Side chains at the interface of a minibinder and a Clostridioides HPF/RaiA protein

A lysine stood at the center of the binding site on the target, an HPF/RaiA family ribosome-associated protein from Clostridioides. It reached out from a helix to hydrogen-bond with the backbone of a 66-residue minibinder. All complexes described here were modeled, and the binding outcomes were predicted from them rather than measured.

Target sequence: MDIKIIKKHNKEISKDIELAIHQKLNFLEVFLKENDYIKITVEQNKLSYKIELLLEYNKKIIKMNEVSGDFFSSLEKITNRLKRKLYKIYHMNLNVDSNNIPFKKVIKTTNKQKKEDIKRKQIKLKPMSEEEAFLQMELLGYSYFLFYNQNFIMSLIHLNKNGQYELIEGFLK

Starting binder sequence: QSLEDMTRKELQEFAPQFARFVAEKSGSEKLGRNALAALDFSEDDPEEDARILAAFYMEIFTKALQ

This is the structural model for those sequences.
Amino acid sequence: MDIKIIKKHNKEISKDIELAIHQKLNFLEVFLKENDYIKITVEQNKLSYKIELLLEYNKKIIKMNEVSGDFFSSLEKITNRLKRKLYKIYHMNLNVDSNNIPFKKVIKTTNKQKKEDIKRKQIKLKPMSEEEAFLQMELLGYSYFLFYNQNFIMSLIHLNKNGQYELIEGFLK
Amino acid sequence: QSLEDMTRKELQEFAPQFARFVAEKSGSEKLGRNALAALDFSEDDPEEDARILAAFYMEIFTKALQ
């Protein structure tokens, strides 16, 4: 995958802007082939930045733009719109004109997210046992606890709808 | 299951760990950085949408390890 940056009106763009474009958009390598490219057009006007994005994915042309008074805000917005568009196209192409999505998990998130507590949890890279994780979860009064176990497997402890603790492990197939 | 109930803050804390997992399993620091970038969602997104997209991109990168 190649990112082609086009600068309108012969204005130089900073290295920081070029780096930000690559950092935000390099995730597209998982969707695109080596010979594919993304065209990014940057236009700076007196009080605004316009970013235009053009690429082809699964034979569909994706073209979008964002305008704002701040380049990084425009870049963030257009990147988020692209992520949503890729999700939609991916599911359409798997089902060929159908609402049937083969790997779609019906993740029915609840409306019952609580806003009263914003709890910051710094997750250290040091692994811990499941027993240690349960102990910390109990001592801190949390309903969730994310950790690496002793086998370096990402693990989540949570309380399910039946009031039972579940341990979820991320395995590779 | 439980990942569907994660808050935006929990997703932000989890993303670096997932990215490291991808880098270690693939042997590619580049693929790890790509995974991290894919999980970086704006505060303008509703939390439900961020969770759905996070689950999607985690699955895409997990399949790329196979």
């Amino acid at each position: 995958m190649d990112i082609k940056i086009i600068k309108k009106h012969n204005k130089e763009i900073s290295k920081d802007i070029e780096l930000a474009i690559h950092q935000k958009l390099n995730f597209l390598e998982v969707f695109l082939k080596e010979n594919d490219y993304i065209k990014i057009t940057v236009e700076q006007n007196k009080l605004s930045y316009k970013i235009e994005l053009l690429l082809e994915y699964n034979k569909k042309i994706i073209k979008m733009n964002e305008v704002s008074g701040d380049f990084f805000s425009s870049l963030e917005k257009i990147t988020n719109r692209l992520k949503r568009k890729l999700y939609k196209i991916y599911h359409m192409n798997l089902n060929v004109d159908s609402n049937n999505i083969p790997f779609k998990k019906v993740i029915k998130t609840t409306n019952k997210q609580k806003k009263e507590d914003i709890k910051r949890k710094q997750i250290k890279l040091k692994p811990m046992s499941e027993e240690e994780a349960f102990l910390q979860m109990e001592l801190l009064g949390y309903s969730y606890f994310l950790f690496y176990n002793q086998n370096f497997i990402m693990s989540l402890i949570h309380l399910n709808k039946n009031g039972q603790y579940e341990l979820i492990e991320g395995f590779l197939k | 299951q439980s990942l569907e109930d994660m808050t935006r803050k929990e997703l932000q804390e989890f993303a670096p760990q997932f990215a490291r997992f991808v880098a270690e399993k693939s042997g590619s620091e580049k693929l790890g950085r790509n995974a991290l970038a894919a999980l970086d969602f704006s505060e303008d997104d509703p939390e439900e949408d961020a969770r759905i997209l996070a689950a999607f991109y985690m699955e895409i990168f997990t399949k790329a390890l196979q």

That lysine, target Lys83, met the binder at Ala37, Ala38 and Asp40, where helix 2 ran into a loop. Binder helix 3 followed, laying its nonpolar face against target Phe27, Val30, Phe31, Tyr87 and Tyr90. Each trial was made from, and compared with, the best design so far, called the baseline.

1. With S42Y and I60L tried together, binding dropped sharply, per model. In the baseline, binder Ser42 hydrogen-bonded from the loop to target Asn80, while Ile60 in helix 3 rested against target Val30 and Tyr90. The variant could not be placed reliably, so its contacts were unknown, and neither swap could be blamed alone. Both were set aside.

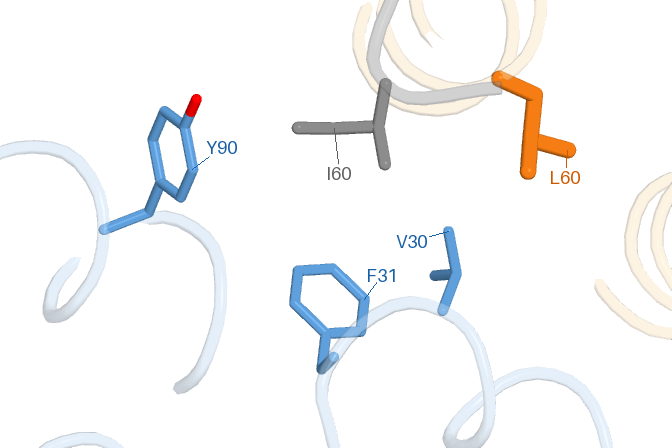
I60L laid onto the baseline pose, with the old side chain gray, the new one orange and target Val30, Phe31 and Tyr90 blue. The close-ups each come from a single predicted structure, whose polar contacts are dashed; the description keeps to bonds found in a majority of the models.

2. Introducing I52V and Y57W into helix 3 lowered the predicted affinity. Binder Ile52 had touched target Tyr87, and binder Tyr57 had nestled among target Phe27, Phe31 and Lys83, hydrogen-bonding to the lysine's backbone. Valine is shorter than isoleucine, and tryptophan is bulkier than tyrosine and lacks its hydroxyl. Either might have spoiled the fit, but no dependable pose emerged, and the baseline stayed.

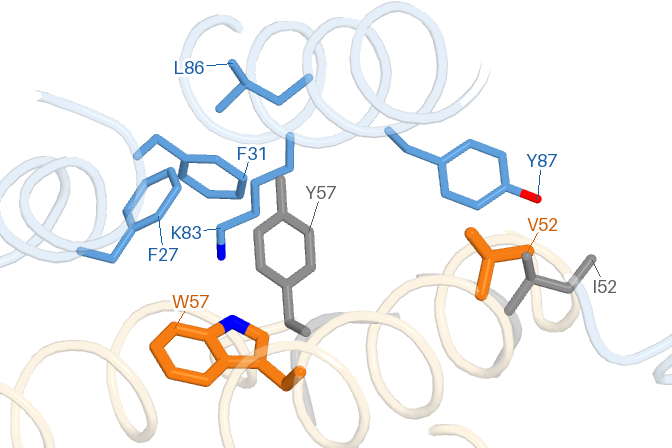
Y57W and I52V laid onto the baseline pose, with target Phe27, Phe31, Lys83, Leu86 and Tyr87.

3. D45V, in the loop before helix 3, strongly favored modeled binding. Binder Asp45 had formed a salt bridge with target Arg84, whereas valine leaned on target Asn80, and the binder shifted. An exposed salt bridge often earns little because both charges must give up water, so a small nonpolar group may have suited this spot better. The variant became the baseline.

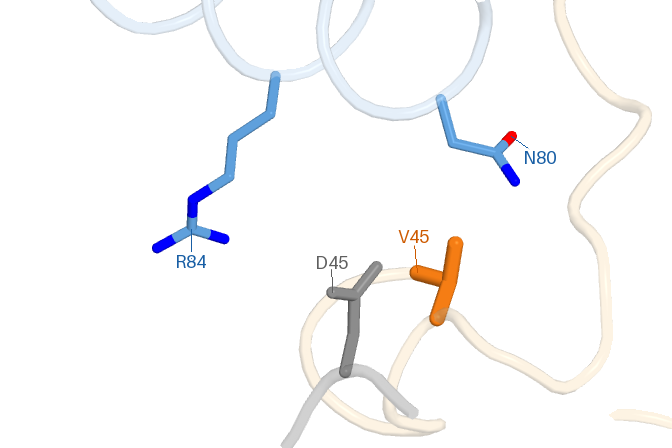
D45V with target Asn80 and Arg84.

4. The Q1L and V45T variant, built from the new baseline, was predicted to be the weaker binder. At the binder's N-terminus, Gln1 had grazed target Tyr144, and leucine found no lasting partner. Binder Thr45 only brushed target Asn80 and Arg84, and in the altered pose binder Leu53 lost its contact with that arginine. Threonine resembles valine with a hydroxyl in place of a methyl, so added polarity was a plausible cause, although the swaps were not separated. Neither was kept.

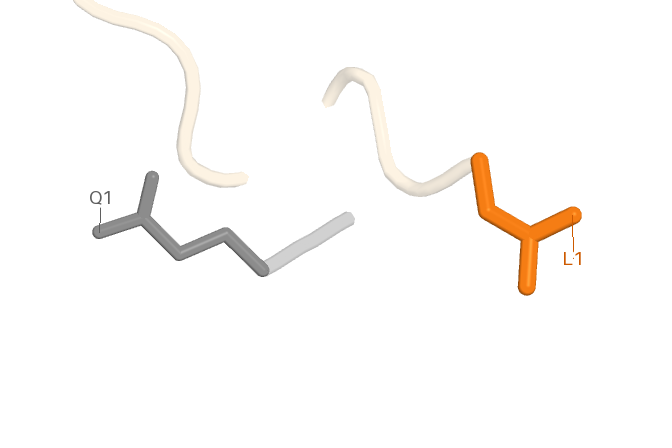
Q1L with the old binder laid onto the new pose and no target residue near enough to draw.

5. The L3I and K30R variant was expected to bind more strongly than the baseline. Binder position 3 had no steady contact with the target as either residue. In helix 2, Arg30 kept the salt bridge that lysine had made with target Glu29, while the pose moved. Arginine can offer a carboxylate paired hydrogen bonds, but the contacts did not show which swap helped or why. Both were carried forward.

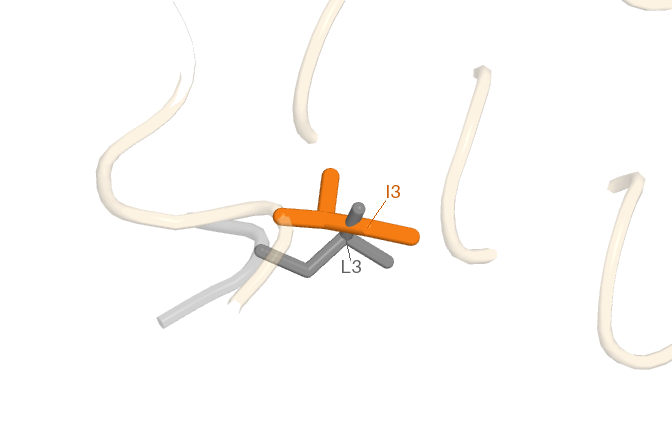
L3I with the old binder laid onto the new pose and no target residue within drawing range.

6. In mutant S42Y, predicted binding was diminished. Binder Ser42 had lain against target Glu76 and hydrogen-bonded to target Asn80. Tyrosine held neither contact, and the binder settled differently. Both residues carry a hydroxyl, but the ring probably put it too far from the loop to do the same work. Serine stayed.

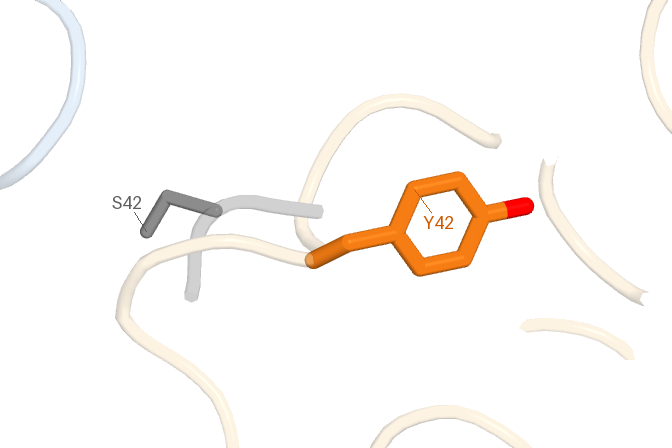
S42Y with the old binder laid onto the new pose and no target residue close enough to show.

7. When D49R was tried in helix 3, binding held about steady, per model. Binder Asp49 had packed against target Arg84 and formed a salt bridge with it. Arginine put a like charge there, yet still packed against that residue and also reached target Leu139. Elsewhere, binder Arg30 gained packing with target Glu29, and binder Glu48 with target Leu135. These additions may have offset the repulsion, but the swap was not adopted.

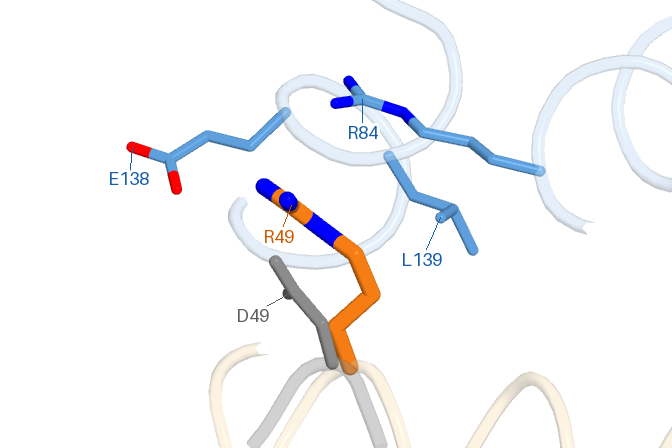
D49R with target Arg84, Glu138 and Leu139.

8. Introducing S42K into the loop lowered the computed affinity. Lysine still touched target Glu76 but formed no salt bridge with it, and the hydrogen bond to target Asn80 disappeared. As with tyrosine, a longer side chain seemed unable to replace serine's close polar contact, even with an opposite charge nearby. The baseline was unchanged.

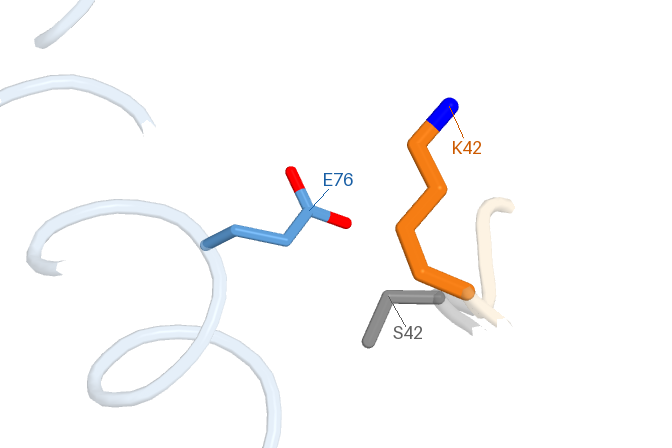
S42K beside target Glu76, with the old binder laid onto the new pose.

9. I52E, within helix 3, had a roughly neutral influence on predicted binding. Like isoleucine, glutamate lay against target Tyr87, and it added a hydrogen bond to that tyrosine and a salt bridge to target Arg84. The pose shifted, however, and binder Asp49 no longer packed against the arginine. That loss, or the cost of drawing a charge out of water, may have canceled the gains. Isoleucine was retained.

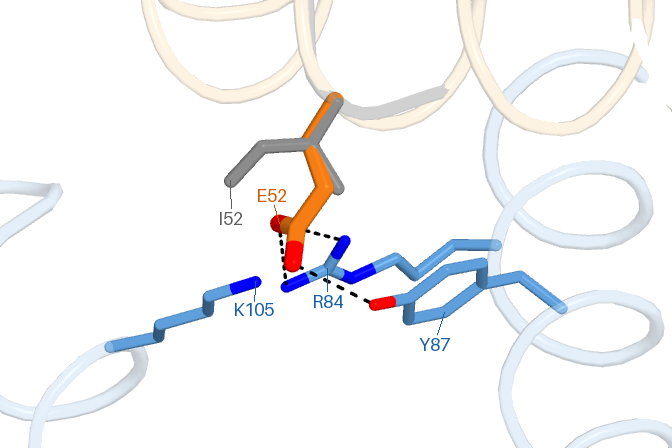
I52E near target Arg84, Tyr87 and Lys105, with the old binder laid onto the new pose.

10. The N34L variant, built from the baseline, was the weaker binder in the model. From helix 2, Asn34 had contacted target Asn26 and Phe27 while hydrogen-bonding to target Glu29 and the Asn26 backbone. Leucine touched the same residues in a shifted pose, but its side chain cannot form hydrogen bonds. The site therefore appeared to need the amide as well as the bulk, and asparagine stayed.

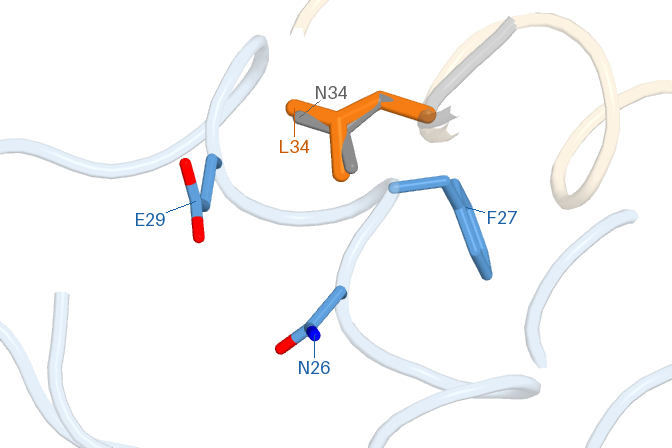
N34L near target Asn26, Phe27 and Glu29, with the old binder laid onto the new pose.

11. The S42Y and I60L variant, now made from the current baseline, was expected to bind far more weakly. The binder moved, and its Tyr42 touched target Glu76 without serine's hydrogen bond to target Asn80. Binder Leu60 met target Val30, Phe31 and Tyr90, just as isoleucine had. Because S42Y alone had cost less in trial 6, I60L probably added to the damage. Its unchanged partners did not explain this, though leucine's different branching may have fitted them less well. Neither swap was kept.

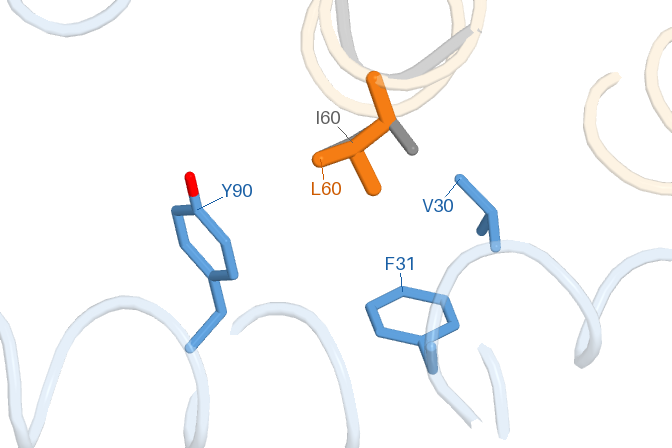
I60L among target Val30, Phe31 and Tyr90, with the old binder laid onto the new pose.

12. In mutant D40L, predicted binding was greatly diminished. In the binder's loop, Asp40 had made a salt bridge with target Lys24 and used its backbone to hydrogen-bond with target Lys83. Leucine removed a negative charge near these lysines and may also have changed the loop's shape. The variant had no trustworthy pose against which to check either idea. Aspartate remained.

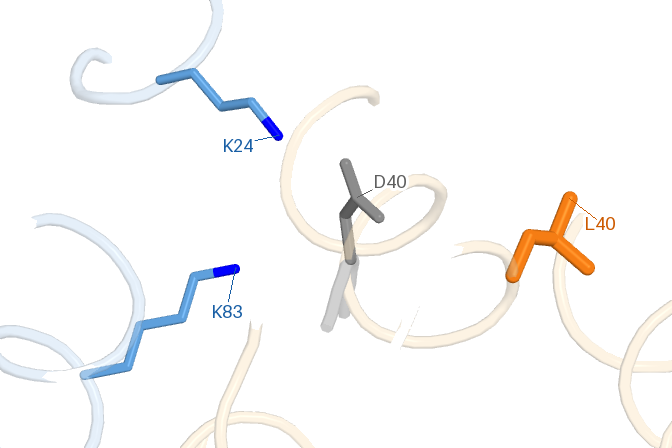
D40L laid onto the baseline pose, with target Lys24 and Lys83.

13. With N34F and A37F tried together in helix 2, binding fell steeply, per model. Binder Phe34 lay against target Asn26, Phe27 and Glu29 but lacked asparagine's hydrogen bonds. Binder Phe37 kept alanine's backbone bond to target Lys83 and added contact with target Gln23. As the pose changed, binder Tyr57 lost target Phe27, and binder Ile60 lost target Val30. The new rings may have pried helix 3 from its seat, though their separate shares were unknown. Both were dropped.

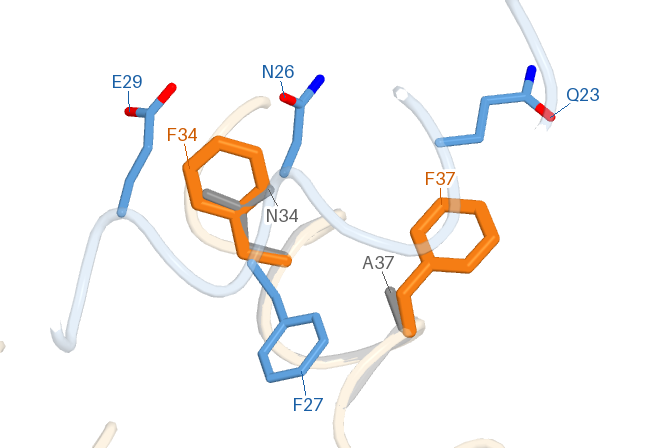
N34F and A37F near target Gln23, Asn26, Phe27 and Glu29, with the old binder laid onto the new pose.

14. Introducing D49E into helix 3 raised the predicted affinity. Glutamate preserved both the packing and the salt bridge with target Arg84, and its extra methylene may have allowed a more relaxed reach. Binder Arg30 also gained packing with target Glu29, as it had with D49R. One reading of the two swaps was that length helped at this position, while arginine's charge canceled the benefit. D49E joined the baseline.

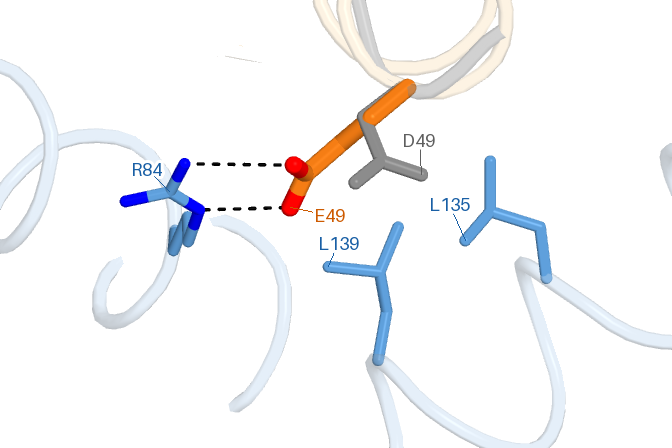
D49E near target Arg84, Leu135 and Leu139, with the old binder laid onto the new pose.

15. I60F, on the binding face of helix 3, strongly disfavored modeled binding. Phenylalanine kept isoleucine's contacts with target Phe31 and Tyr90 but lost target Val30. Taken with the leucine variants, this suggested that nonpolar character was not enough and that the patch preferred isoleucine's compact, beta-branched shape. The baseline stood.

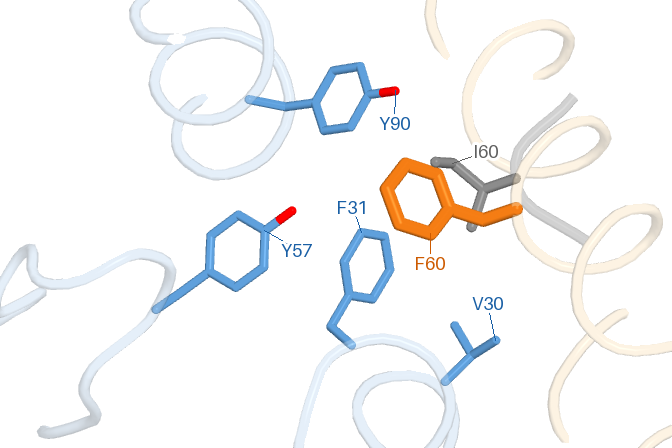
I60F with target Val30, Phe31 and Tyr90.

16. The F56L variant, built from the same baseline, was predicted to be much the weaker binder. From helix 3, Phe56 had spanned target Phe31, Tyr87, Tyr90 and His91, of which leucine reached only Tyr87. In the shifted pose, binder Ile52 and Leu53 lost target Tyr87, and binder Lys63 lost its hydrogen bond to target Tyr90. New packing of binder Asn34 with target Glu29 and binder Ile60 with target Tyr87 did not compensate. The ring seemed to anchor the helix in this aromatic cluster, and it was retained.

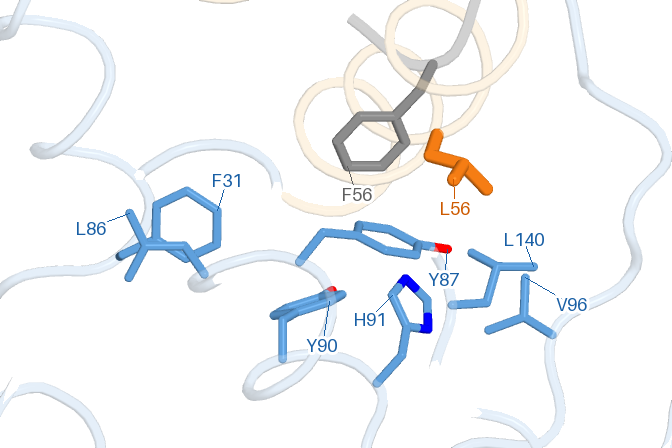
F56L with target residues including Phe31, Tyr87, Tyr90 and His91.

The best design overall came from trial 14. It carried L3I, K30R, D45V and D49E, had a confidently modeled interface, and was predicted to bind far better than the start.

Final binder sequence: QSIEDMTRKELQEFAPQFARFVAEKSGSERLGRNALAALDFSEDVPEEEARILAAFYMEIFTKALQ

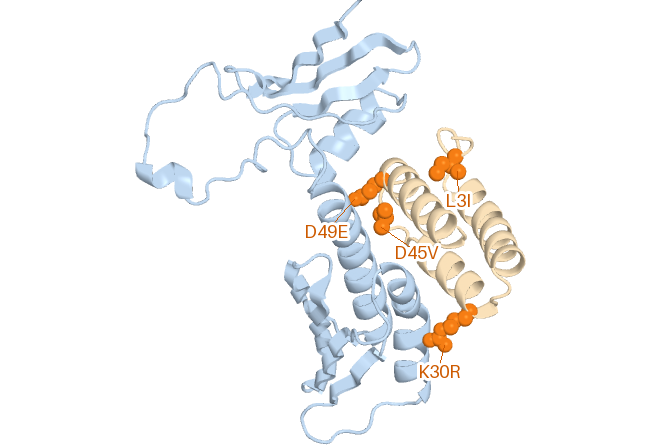
The whole final complex, with the target pale blue, the binder pale orange and the side chains changed by L3I, K30R, D45V and D49E as orange spheres.

The predictions favored a closely fitted nonpolar face on binder helix 3, with an aromatic Phe56 in the target's cluster of rings and a beta-branched Ile60 against target Val30, Phe31 and Tyr90. Binder Leu53, Tyr57 and Phe61 completed this face, though none was swapped alone. Beside it, glutamate did best at binder position 49, facing target Arg84, while position 52 accepted either isoleucine or glutamate.

In binder helix 2 and the following loop, the predictions favored a hydrogen-bonding amide at 34, an acid at 40 for target Lys24, and a small hydroxyl at 42 and a small nonpolar group at 45 for target Asn80. The backbone of this stretch held target Lys83. Binder Arg30 paired with target Glu29, but its benefit was seen only alongside L3I. The predictions argued against nonpolar replacements at binder positions 34 and 40, paired rings at 34 and 37, long side chains at 42, aspartate at 45, loss of the ring at 56 and a change of shape at 60.